Interviewer: The target is an IclR family transcriptional regulator from an unclassified Marinobacter: MYRLVRALKDLGLLRQPLSRGPVYPGPELLSWGELIREALDNIAHMHLLDMAETLKDSFFLMVPDGFQVLCLDIVDGQNPARSYTRRKGDRIPFGIGQASIAILSFMSEHEQAHILDHNEPAFLRARGITRRRVREAIANCQHLEITCGVEESDPPEFTGLAVPVFGKERKPVAALSCCLRRSRLSDDHYDKLTKALLTSARAISHNLFDSVEPTR

The starting design is a 69-residue minibinder: SSSSEKLSDEFLKDLYKKIIDVRKLYKEYKKVKKTDDEEEKKKILSKLLDAYNKFQTSFSIFISYLNNN

Here is the predicted structure of the unmutated complex.
């Protein structure tokens, strides 16, 4: 244990400002994340643009960052909407919002338990979201590969959908999310959003994790 | 349910391997990024993203463990 912590501090992956105090990500770890997030956004941005132009709602690229999801990119159509995320750089605890559920649903059971143990006070206090309701949302998303999150926790005027973006071995690396006024969510619009989100998520995953010519 | 109390020696050894893999691929990607070899850029980036994703999960568990005990 102590040898690993010392090595990580020496590599700049951890920092511990106070002796025996909390540990935090170090500057080298932040550099890793920035490079990777830039690469992901370079591929995803055009998909957000196309969906926003076609479907008119707001579209988001969300990435995991510890116990939170980070809003990496937002593109608005003609009918912009905001509920949990207002701008790039905003962070939402896992458990709150559709994007967090889309990612959390495809993490391992061990990772899910750790995140829920850590975050339950925050999502319960802030939104009245119970662990049981999060588990139900996870189960539904594992079956459907799309989620509205814990729907009753949404502001009544808004709704949203999210889908996971998968890396290798179906590990979640991001979510594509939309937010819209609930009055715009007809059955037909739901079907169009679902198709666009899943199609874009699969295209992003293929571009990042499959070479153009893997075998030639 | 998964254990929340302890990190096994196997977990710690595996985390260390993931860290080394990410660090190696990060350095390789920074070098290849400066070149015109678009195919090699994609190949190294794909490996880096995969390694980083595997690492980030384990690292979050590790940091949470350290800060709770």

How does it sit?

Designer: Its first helix lies against target Met1, Leu8, Trp32 and Leu35. Its second runs from target Phe209 and Ile36 past Gly66 and Phe67 to Val23. All structures and binding effects here are model predictions, not experimental findings. Each step makes replacements in the best binder so far, the template.

Interviewer: Does Ser3Asp with Tyr52Asn make a better binder?

Designer: No, a poorer one is predicted. Binder Tyr52 rests against target Trp32 and Ile36, whereas asparagine keeps only Ile36, and neighbouring contacts disappear. Position 3 has no lasting contact either way, so the missing ring is the likelier cause.

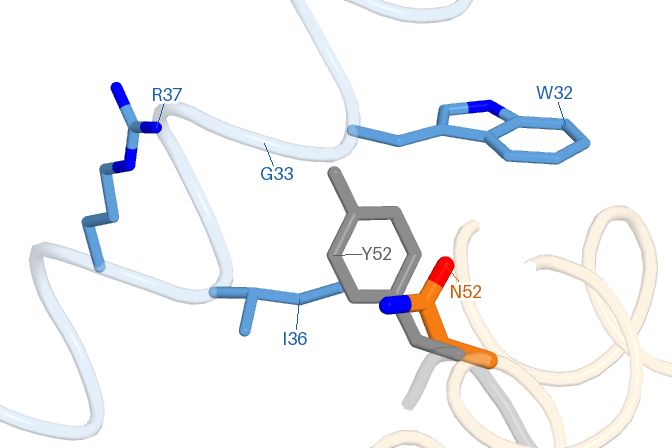
Tyr52Asn near target Trp32 and Ile36, with the old side chain gray, the new one orange and target residues blue. Each close-up shows one of several predicted models, with close polar atoms joined by dashes; the text goes by what most predictions agree on, which may be fewer bonds.

Interviewer: Is the Leu49Ile and Asn53Ala variant worse at binding?

Designer: No, it's predicted to be better, and becomes the template. Isoleucine keeps target Leu208 and Phe209 but leaves Ile36, while alanine only grazes target Val173, where asparagine packs. These contacts don't explain the gain, and neither replacement can take sole credit.

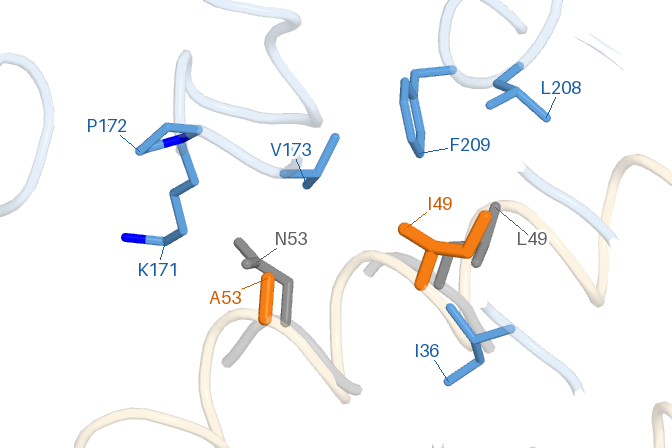
Leu49Ile and Asn53Ala with target Ile36, Val173, Leu208 and Phe209.

Interviewer: Would you call the Ser60Ala binder stronger or weaker?

Designer: Stronger, by prediction, so it carries forward. Serine hardly meets target Gly66 and Phe67, while alanine settles against both. Binder Ile61 also gains target Phe67, although binder Thr57 loses its hydrogen bond to target Glu111. A small nonpolar group probably suits this loop better than a hydroxyl.

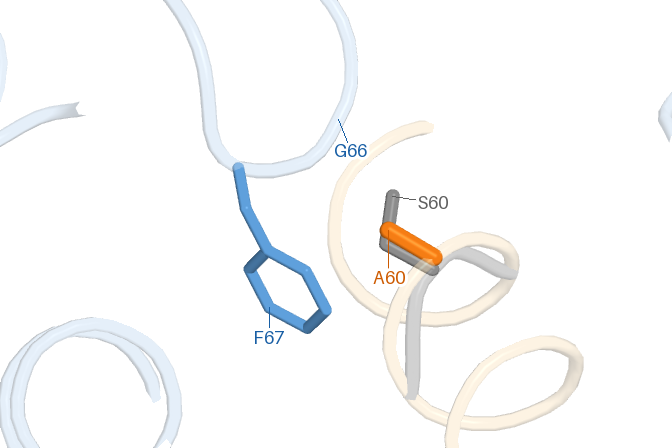
Ser60Ala beside target Gly66 and Phe67.

Interviewer: Is binding lost with Leu45Arg and Ile63Asn?

Designer: Yes, predicted binding declines. Arginine keeps leucine's contact with target Ala39, adding Ile43 and a hydrogen bond to Asn207. Asparagine, however, gives up isoleucine's close fit against target Leu14 and Pro25. A polar amide may suit that greasy patch poorly, though the two effects aren't separated.

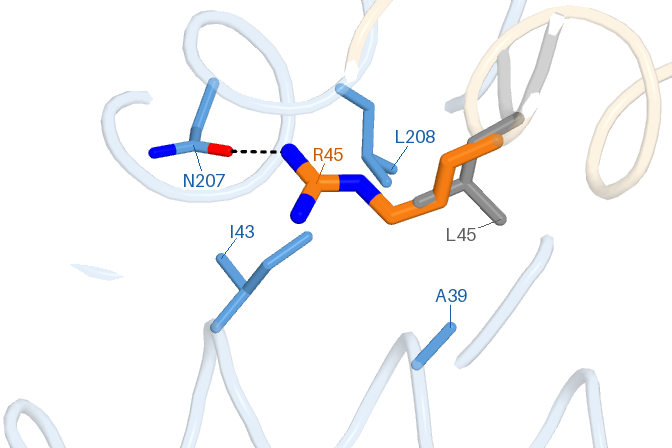
Leu45Arg with target Ala39, Ile43 and Asn207.

Interviewer: With Ile19Phe and Tyr52Ser, is the complex more or less stable?

Designer: Far less stable, as modelled. Position 19 trades target Leu8 for Leu11, Leu13 and Trp32. Serine only brushes target Ile36, where tyrosine covers Trp32, Gly33 and Ile36. Removing that ring again plausibly costs packing, though the bulkier phenylalanine may contribute.

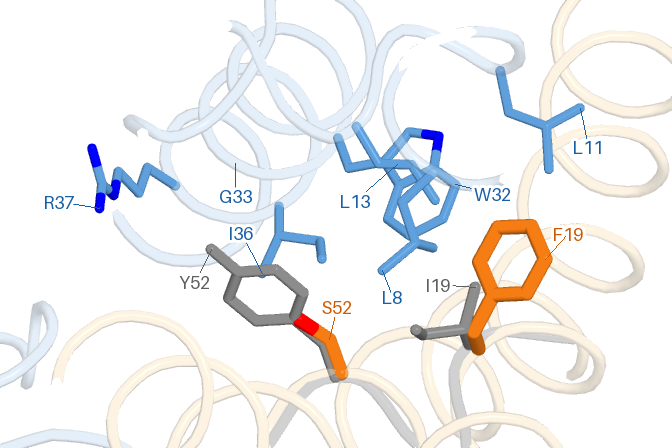
Ile19Phe and Tyr52Ser among target Leu8, Leu11, Leu13, Trp32 and Ile36.

Interviewer: Before Leu45Phe goes on an order sheet, does it hurt binding?

Designer: No, it's predicted to be essentially neutral, so the template keeps leucine. The ring reaches beyond target Ala39 to Ile36, Leu40 and Leu208. But binder Ile49 loses target Leu208 and binder Tyr52 loses target Trp32, so gains and losses may cancel.

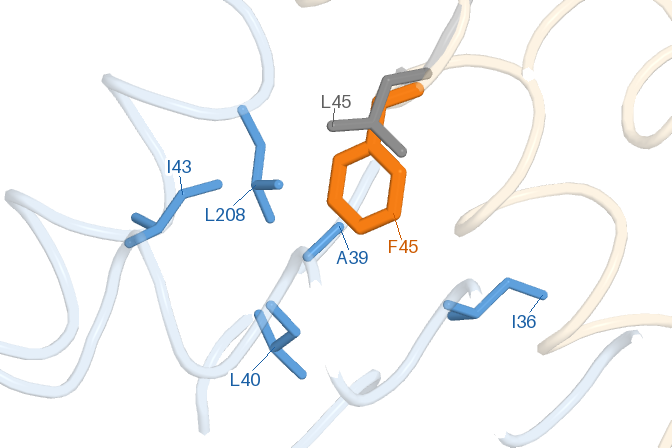
Leu45Phe with target Ile36, Ala39, Leu40 and Leu208.

Interviewer: Is the Ile19Tyr and Lys42Val version better than the template?

Designer: No, it's a far poorer binder in the prediction. Position 19 leaves target Leu8 for Leu13 and Trp32. Valine touches target Leu208 but cannot make lysine's hydrogen bonds to the backbone of Asn207 and Asp210. Either could matter; both aromatic replacements at 19 accompany large losses, but neither comes alone.

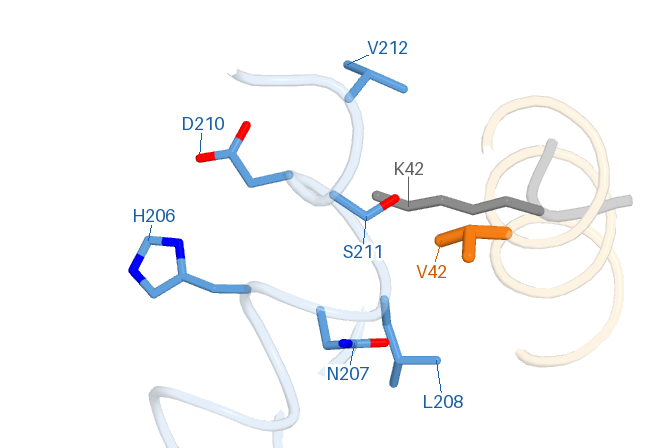
Lys42Val near target Asn207, Leu208 and Asp210.

Interviewer: Does the variant with Ser4Gly and Ser46Gly bind worse?

Designer: No, predicted binding is comparable, and the template stays. Position 4 has no steady contact with either residue. Binder Ser46 lies against target Phe209, while glycine merely skims it and Leu208, suggesting this serine's side chain contributes little.

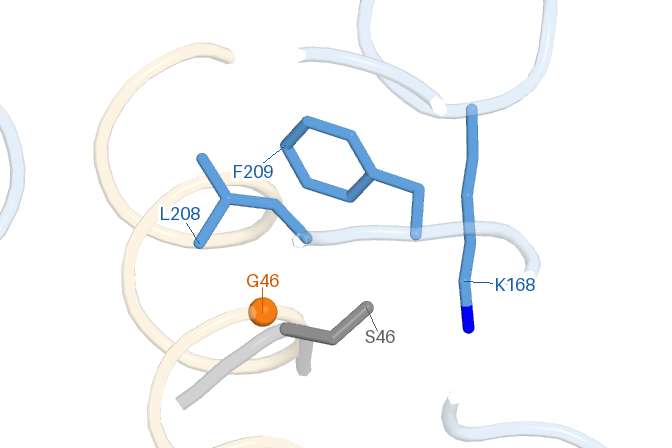
Ser46Gly beside target Leu208 and Phe209.

Interviewer: Do Phe55Met and Ser64Asn give a stronger or weaker binder?

Designer: A stronger one is predicted, and it becomes the template. Methionine keeps phenylalanine's contact with target Trp32 but drops Leu29, and asparagine meets target Phe67 as serine does. Elsewhere, binder Phe11, Tyr16 and Ile49 gain target His110, Leu4 and Ile36, respectively. Flexible methionine might let the helices settle differently, but the gain belongs to the pair.

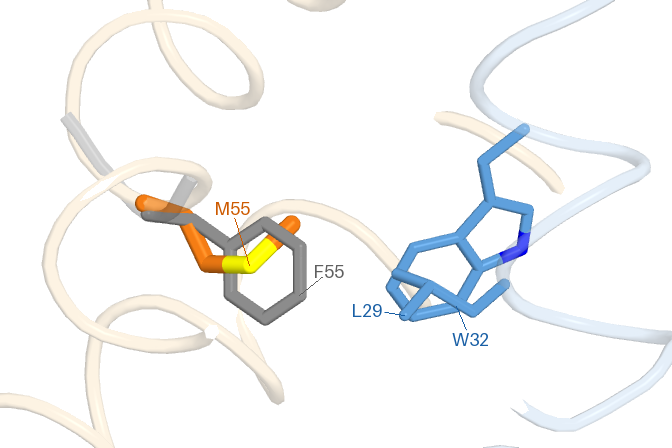
Phe55Met with target Leu29 and Trp32.

Interviewer: Does Ala60Leu cost any binding?

Designer: Yes, computed binding falls. Leucine retains target Gly66 and Phe67 and adds Ile115, but binder Phe11, Gln56 and Ile61 lose their packing against target His110, Pro64 and Phe67. Since alanine also beats serine, this site seems to favor something both small and nonpolar.

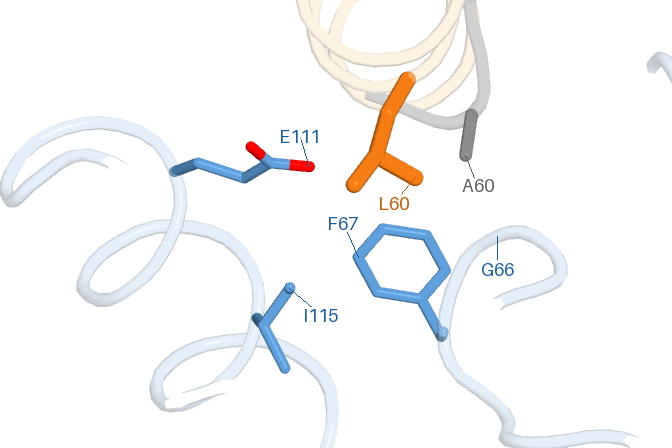
Ala60Leu with target Gly66, Phe67 and Ile115.

Interviewer: Would Ser58Lys and Asn64Ser leave the complex more or less stable?

Designer: About equally stable in the model, so neither is kept. Both residues at 58 scarcely reach target Glu111, and both at 64 lean on target Phe67. This hints that Phe55Met matters more in the earlier pair, although Ser58Lys clouds the comparison.

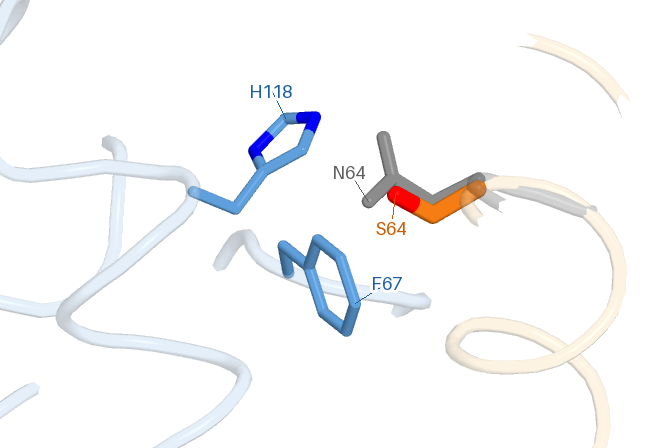
Asn64Ser near target Phe67 and His118.

Interviewer: Does Leu12Val hurt binding?

Designer: No, the expected effect is essentially neutral, and leucine stays. The shorter valine largely withdraws from target Met1 and Leu4, and binder Tyr65 loses target Met1 too. Close packing there appears dispensable.

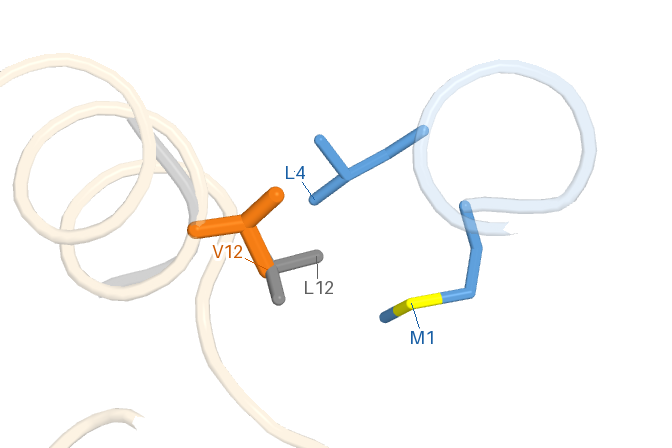
Leu12Val beside target Met1 and Leu4.

Interviewer: Is the binder better with Ala53Gly and Ile61Arg?

Designer: No, it's predicted to be poorer. Binder Ile61 fits against target Phe67, Glu111 and His114, while arginine keeps only His114, adding a hydrogen bond to it. Position 53 makes only glancing contact either way. Lost packing at 61 could be responsible, as could glycine loosening the helix.

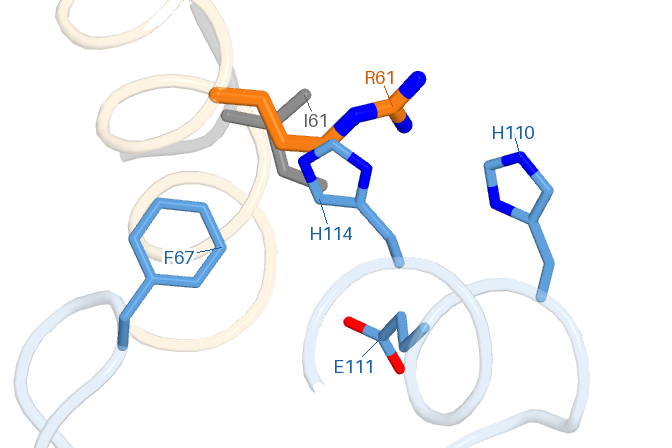
Ile61Arg with target Phe67, Glu111 and His114.

Interviewer: Is the Asp50Glu and Ile61Gly variant worse at binding?

Designer: Yes, worse by prediction. Aspartate rests against target Lys168, whereas glutamate sits near the similarly negative target Glu169, and binder Lys54 loses its salt bridge to that residue. Glycine also removes most of the packing at 61. Repulsion and the missing side chain are both plausible causes.

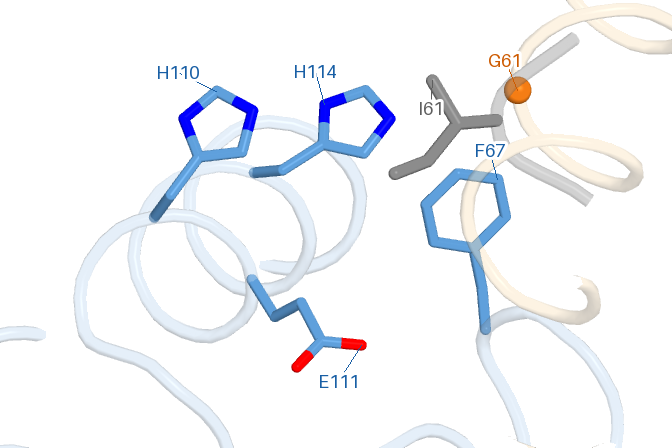
Ile61Gly with target Phe67, Glu111 and His114.

Interviewer: And with Tyr16Val and Lys54Asn, stronger or weaker?

Designer: Neither; predicted binding is comparable, and the template stands. Valine touches target Leu4 as tyrosine does. Asparagine exchanges lysine's salt bridge with target Glu169 for packing and a hydrogen bond with target Lys171, which may compensate. Binder Ile19 also loses target Leu8, so that contact seems inessential.

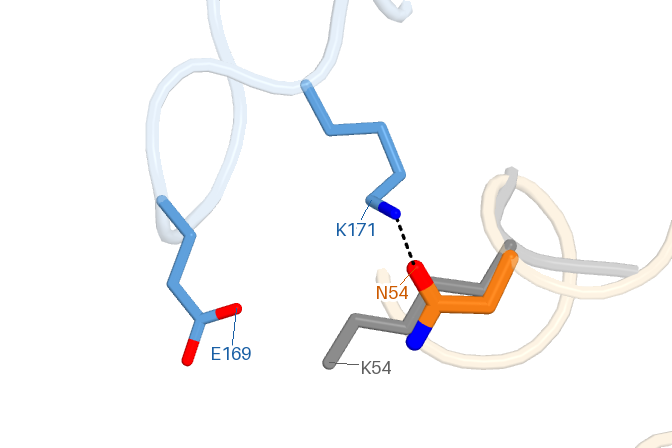
Lys54Asn near target Glu169 and Lys171.

Interviewer: Which design comes out best overall?

Designer: The one carrying Leu49Ile, Asn53Ala, Phe55Met, Ser60Ala and Ser64Asn. It is predicted to bind far better than the starting design, with a confidently modelled interface. Its sequence is: SSSSEKLSDEFLKDLYKKIIDVRKLYKEYKKVKKTDDEEEKKKILSKLIDAYAKMQTSFAIFINYLNNN

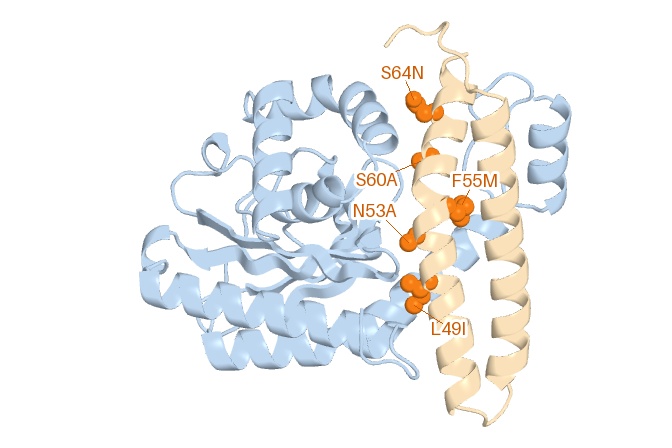
The whole final complex, with the target pale blue, the binder pale orange and side chains that differ from the start as orange spheres.

Interviewer: What does this target want from a binder?

Designer: The predictions favor a largely nonpolar face. Binder Ile19, Tyr26, Ile49, Tyr52 and Met55 cover the target helix bearing Trp32 and Ile36, while binder Phe59, Phe62, Ile63 and Leu66 cover hydrophobic residues toward the target's amino terminus. Beside target Phe67, they favor small Ala60 and branched, hydrophobic Ile61 on the binder. Polar binder residues Lys42, Gln56 and Asn67 supply hydrogen bonds to the target backbone.

They disfavor leucine's bulk or serine's hydroxyl at binder position 60. Less certainly, because these replacements come in pairs, they disfavor small polar residues at 52 and 63, aromatics at 19, valine at 42, glutamate at 50, and arginine or glycine at 61. Positions 12, 16, 46, 54 and 64 look more tolerant. Overall, they favor side chains that fit while preserving their neighbours' packing over those that simply reach more of the target.